# Mutational analysis of a minibinder against an ImmA/IrrE family metallo-endopeptidase

The target is an ImmA/IrrE family metallo-endopeptidase from Bacillaceae.

Target sequence: MKYIHTHREEYVMSFYKKLNIQQPREIIPSDIAQALHIYIKYHDKPSNFQCVGRYKAIMLQQGLPREEERLHFFHELGHLLRHAGSQLFMPNEFTELQEWDANHFQFYAAMPWHMMRQFDFQSITIVEELSDSFQVPPSFAERKLAFVLHKAQEYQAHLNDTYDYKNTYHLKEQFITDKQAYYED

Starting minibinder: NELKIFISSSGRSLTDEEYLEQLREMLENMKDDMKSLKDSDDEDELGKKIQVVYKEYEKLEKKIKNR

All structures and effects on binding described here come from computation, and none has been measured.

## 1. F6Y

The first mutation is F6Y, and the resulting design is predicted to bind about as tightly as the starting sequence, which remains the working design. Phe6, in the binder's N-terminal loop, rests against target Phe49, Cys51, Ala84 and Gln87 and forms a backbone hydrogen bond with Cys51. Tyrosine gives up these contacts and lies against target Phe89. The new aromatic pairing may offset the loss.

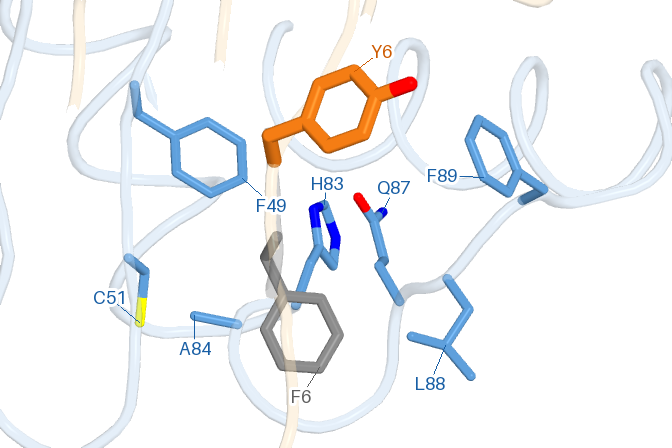
F6Y beside target Phe49, Cys51, Ala84 and Phe89, with the old side chain in gray, the new one in orange and target residues in blue. These views use one predicted model apiece and draw its polar contacts as dashes; the text goes by what most predictions agree on, which may be fewer bonds.

## 2. E45K

In the E45K variant, predicted binding is about as strong as in the working design, and the mutation is not kept. Glu45, in the binder's second helix, only grazes target Arg54, and lysine finds no lasting partner. Reversing a charge near arginine could be costly, but this contact appears too peripheral to matter.

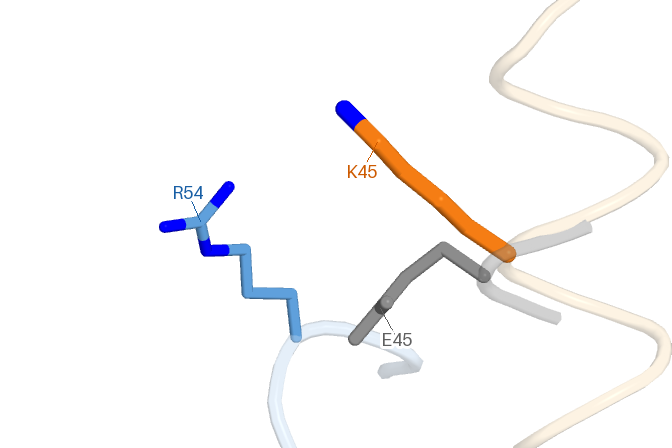
E45K and target Arg54.

## 3. M30L

Against the working design, M30L is predicted to be worse, so methionine stays. From the binder's first helix, Met30 reaches both Val52 and Tyr55 on the target's strands, whereas leucine reaches only Tyr55. Binder Lys49 gains contact with Tyr55, but binder Asp32 loses its salt bridge to target Lys41. The shorter, branched leucine probably cannot span this hydrophobic patch as flexible methionine does.

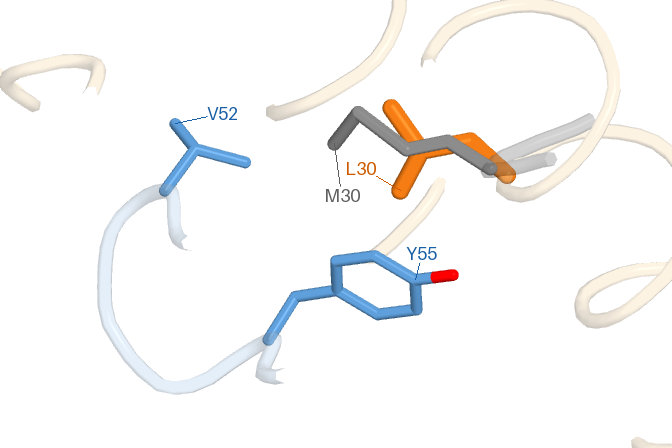
M30L with target Val52 and Tyr55.

## 4. K4L/E25S

The next design carries K4L/E25S and is predicted to bind more loosely than the working design; both mutations are dropped. In the binder's loop, Lys4 skims target Cys51, Val52, Gly53 and Gln87, while leucine settles against Leu88. In the first helix, Glu25 forms a hydrogen bond with target His43 and a salt bridge with Lys45, which serine exchanges for a hydrogen bond to Gln50. Serine may be too short to reach the former partners, although the effects of the two mutations cannot be separated.

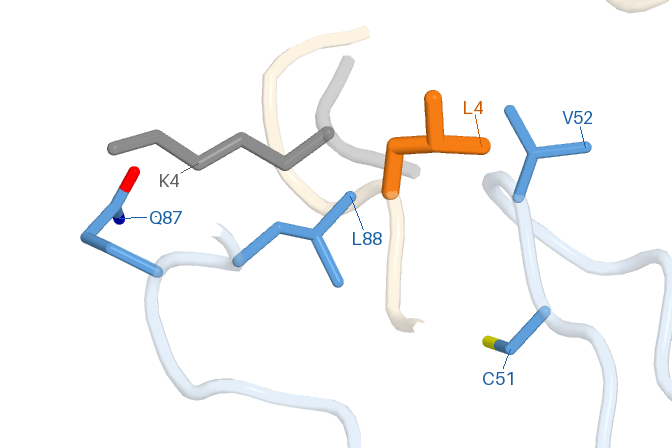
K4L near target Cys51, Val52, Gln87 and Leu88.

## 5. D33H

With D33H, the association is predicted to be stronger than in the working design, and this variant takes its place. Asp33, in the binder's first helix, lies against target Tyr39 and Tyr55, with a hydrogen bond to Tyr55 and a salt bridge to Lys41. Histidine retains contact with both tyrosines but neither polar interaction. Elsewhere, binder Met26 reaches Tyr55, binder Lys49 meets target Gly53, and binder Asp42 forms a salt bridge with target Arg54.

A plausible explanation is that an imidazole ring suits these aromatic neighbors better than a carboxylate, which is costly to withdraw from water. The small rearrangements around it may also contribute.

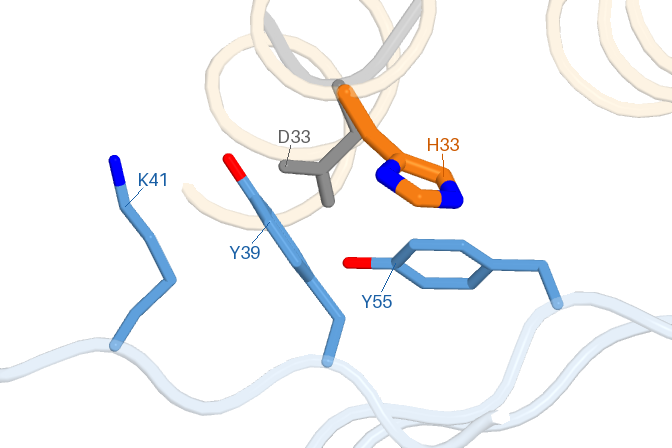
D33H among target Tyr39, Lys41 and Tyr55.

## 6. M30L

On the His33 background, M30L is predicted to be far worse than the working design and is discarded. Leucine again keeps target Tyr55 and loses Val52. Binder Phe6, Glu21 and Glu25 gain contacts with target Gly85, Lys45 and Met59, respectively. However, binder Asn29 leaves Met59, Leu46 leaves Tyr55, and Asp32 loses its salt bridge to Lys41. The recurrence of the penalty suggests that methionine's reach helps seat the first helix on the target.

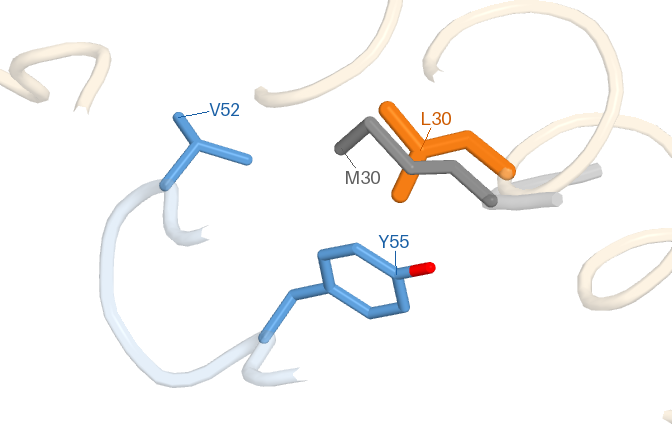
M30L beside target Val52 and Tyr55.

## 7. F6Y/M26L

The combination F6Y/M26L gives a design expected to bind about as tightly as the working design, which is retained. Binder Tyr6 preserves the contacts with target Phe49 and Cys51, including the backbone hydrogen bond. It trades Ala84 for Phe89 and adds a hydrogen bond to the backbone of Ser86. In the first helix, Leu26 keeps methionine's contacts with target Gln50, Val52 and Tyr55 but loses Cys51, and binder Lys49 parts from Gly53. Either both mutations are tolerated or their effects cancel.

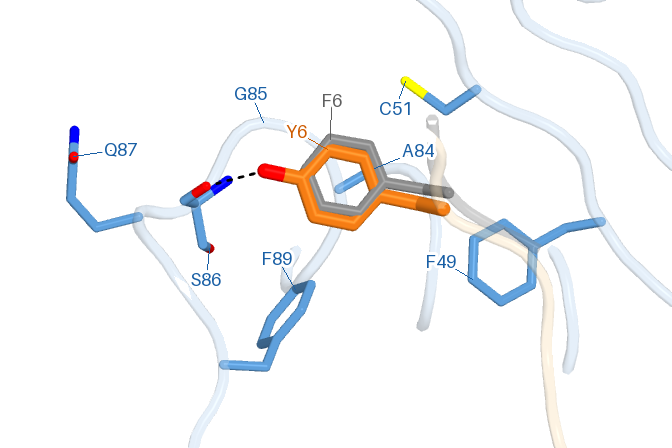
F6Y with target Phe49, Cys51, Ala84, Ser86 and Phe89.

## 8. S10I/E21W

In the S10I/E21W variant, predicted binding is much weaker than in the working design, and neither mutation is kept. Ser10, in the binder's loop, lies at the fringe of target Glu99, and Glu21, in the first helix, forms a salt bridge with target Lys45. The variant cannot be placed reliably on the target, so its contacts are unknown. Bulky hydrophobic groups may be ill suited to these charged surroundings, but either mutation could be responsible.

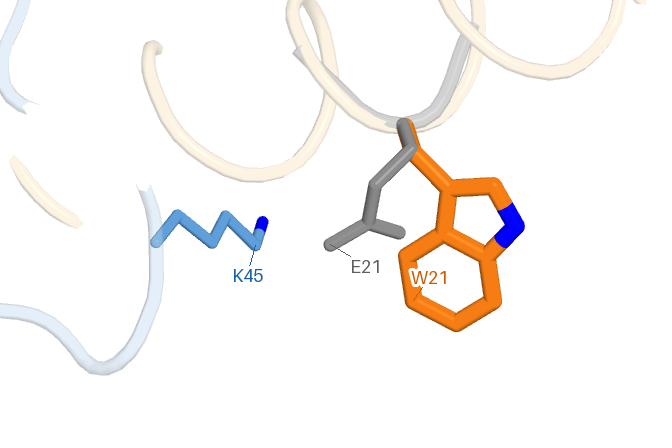
E21W near target Lys45, with the variant superimposed on the earlier design's pose.

## 9. E25Q/N29E

Relative to the working design, E25Q/N29E is predicted to be far worse and is set aside. Both positions lie in the binder's first helix. Glu25 engages target His43 and Lys45, while Asn29 hydrogen-bonds to Gln50 and touches Met59. No dependable binding arrangement emerges for the variant. The pair effectively moves a negative charge one helical turn, away from Lys45 and toward a partly nonpolar site that may accommodate it poorly. This design alone cannot apportion the effect.

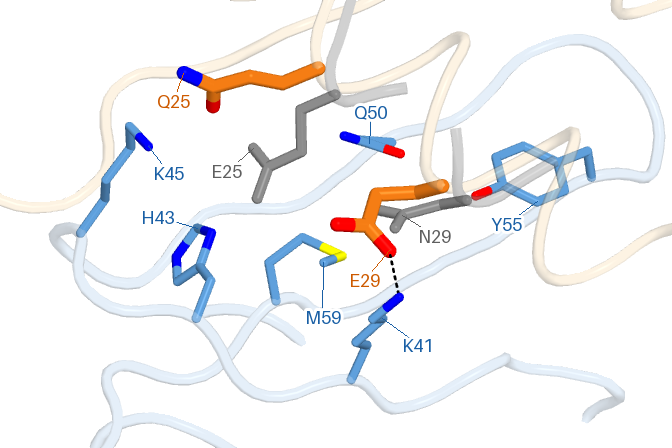
N29E and E25Q with target Lys41, His43, Lys45, Gln50, Tyr55 and Met59.

## 10. S8G/E56A

The design bearing S8G/E56A is predicted to bind more tightly than the working design and replaces it. By this stage Ser8, in the binder's loop, has only marginal contact with target Asn48, Phe49 and Glu99. Glycine uses its backbone to hydrogen-bond with Asn48 and with the backbone of Phe49. Position 56, in the second helix, has no persistent target contact as either residue. Binder Asn29 gains a hydrogen bond to target Lys41 but leaves Met59, while binder Phe6 leaves Phe49 and Lys49 leaves Gly53.

Glycine's conformational freedom may let the loop align with the target strand, and alanine may stabilize the helix. Neither is tested alone, so the gain belongs to the pair.

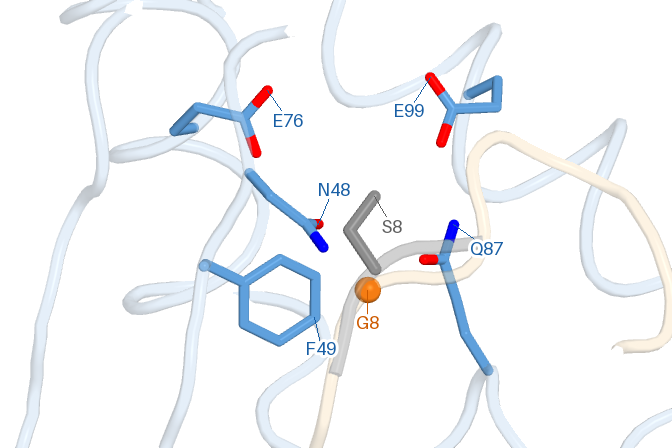
S8G near target Asn48, Phe49 and Glu99.

## 11. F6Y

With F6Y in the Gly8-containing loop, computed binding is about as strong as in the working design, so phenylalanine remains. Tyrosine keeps the backbone hydrogen bond with target Cys51 and the contacts with Cys51 and Ala84, losing only Gly85. The site seems to accept either ring, with no net benefit from the hydroxyl.

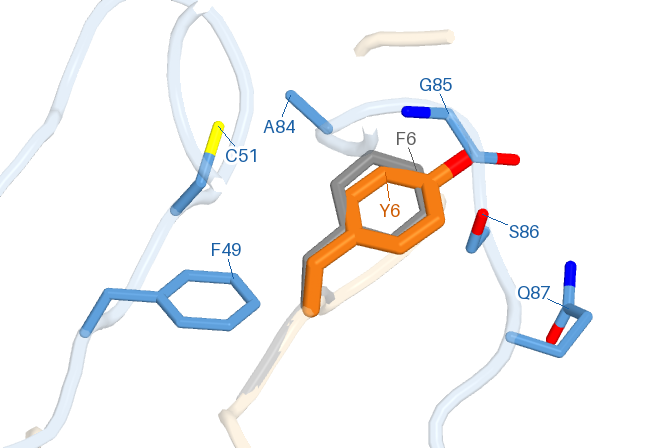
F6Y beside target Phe49, Cys51, Ala84 and Gly85.

## 12. V53M

Compared with the working design, V53M is predicted to be far worse and is not adopted. Binder Val53, in the second helix, only brushes target Val52, as does methionine. Binder Asp32 gains a hydrogen bond to target Tyr39, and Asn29 loses its bond to Lys41. These small changes do not explain so large a penalty, though the longer side chain might disturb how the binder's helices fit together.

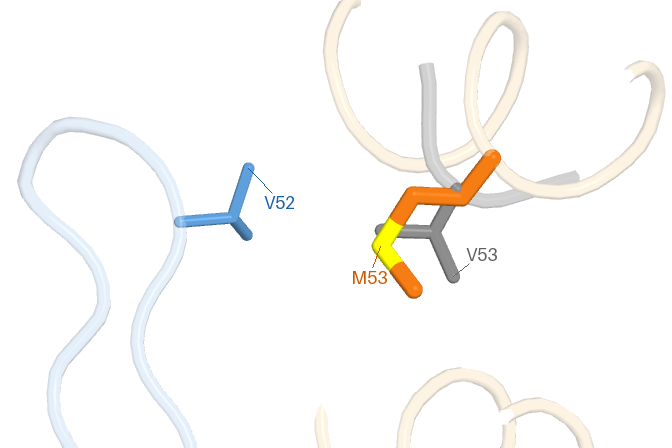
Binder mutation V53M and target Val52.

## 13. K49Y

The K49Y mutation yields a design predicted to bind more tightly than the working design, and it is carried forward. Lys49, in the binder's second helix, contacts only target Val52. Tyrosine extends over Val52, Gly53 and Arg54 and hydrogen-bonds to the backbone of Arg54. Binder Asn29 loses its hydrogen bond to target Lys41, and binder Glu45 no longer rests against Arg54.

The broad ring probably covers this turn of the target better than lysine, while still offering a polar group to the backbone. Removing a positive charge near Arg54 may also help.

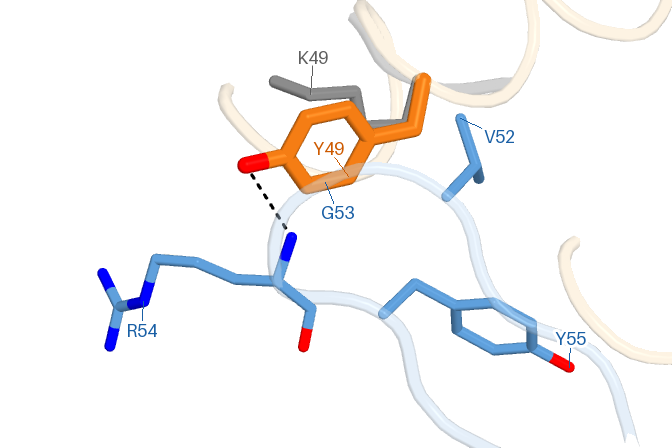
K49Y with target Val52, Gly53, Arg54 and Tyr55.

## 14. R12H/K48L

In the R12H/K48L variant, binding is expected to be about as strong as in the working design, which stays unchanged. Binder loop position 12 makes only glancing contact with target Thr95 as either arginine or histidine. Position 48, in the second helix, has no regular target partner before or after. Both appear too remote to have much influence.

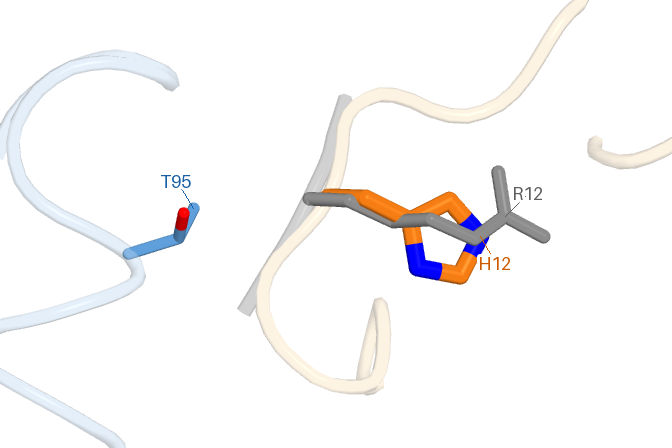
R12H near target Thr95.

## 15. K4F

Set against the working design, K4F is predicted to be roughly equivalent and is not retained. Like lysine, phenylalanine at this binder loop position only skims target Cys51, Val52 and Gly53. Added hydrophobic surface presumably offers little unless it sits closely against the target.

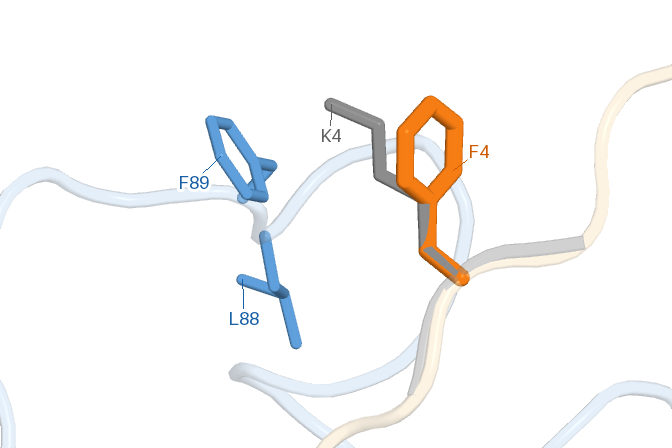
K4F with target Leu88 and Phe89.

## 16. E25Q

Evaluated alone, E25Q is predicted to bind about as tightly as the working design, and glutamate is kept. Glutamine loses the hydrogen bond to target His43 and the salt bridge to Lys45, though it still lies against Lys45. Binder Asn29 gains contact and a hydrogen bond with target Lys41, while binder Glu21 and Gln22 lose their bonds to Lys45 and Asn48.

The charge at position 25 thus seems dispensable. This points toward N29E, or the combination, as the source of the penalty in design 9, although the background has since changed.

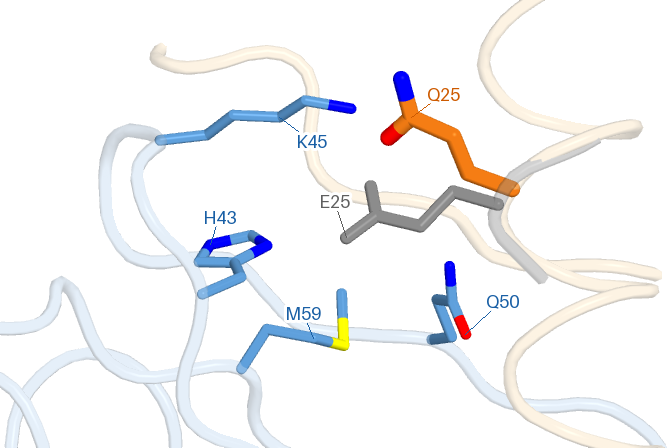
E25Q among target His43, Lys45, Gln50 and Met59.

## The best design and what the target favors

The best design carries S8G/D33H/K49Y/E56A. It is predicted to bind far better than the starting sequence, with a confidently modelled interface.

Final minibinder: NELKIFIGSSGRSLTDEEYLEQLREMLENMKDHMKSLKDSDDEDELGKYIQVVYKAYEKLEKKIKNR

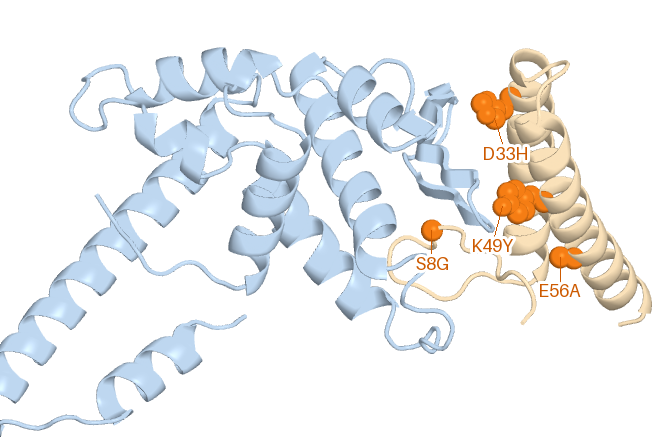
The final complex, with the target in pale blue, the binder in pale orange and side chains that differ from the start as orange spheres.

The predictions favor a binder that covers target Val52 and Tyr55 with hydrophobic side chains, supplied here by Ile5, Met26, Met30 and Leu46. Position 30 prefers methionine, whereas position 26 may tolerate leucine. Rings are favored at the borders of this patch: histidine at position 33 against target Tyr39, and tyrosine at position 49 along target Val52, Gly53 and Arg54.

The binder's loop pairs with the target strand through backbone hydrogen bonds, from position 6 to Cys51 and from position 8 to Phe49. Phenylalanine or tyrosine serves at position 6, and glycine at position 8 is favored together with Ala56. Along the polar edge, binder Glu21 and Glu25 meet target Lys45, Gln22 meets Asn48, and Asn29 meets Gln50, although glutamine also suffices at position 25.

The modelled outcomes argue against leucine at position 30, methionine at position 53 and, less certainly, glutamate at position 29. K4L/E25S and S10I/E21W are disfavored as pairs, while the other substitutions tried at peripheral positions 4, 12, 45 and 48 offer no predicted gain.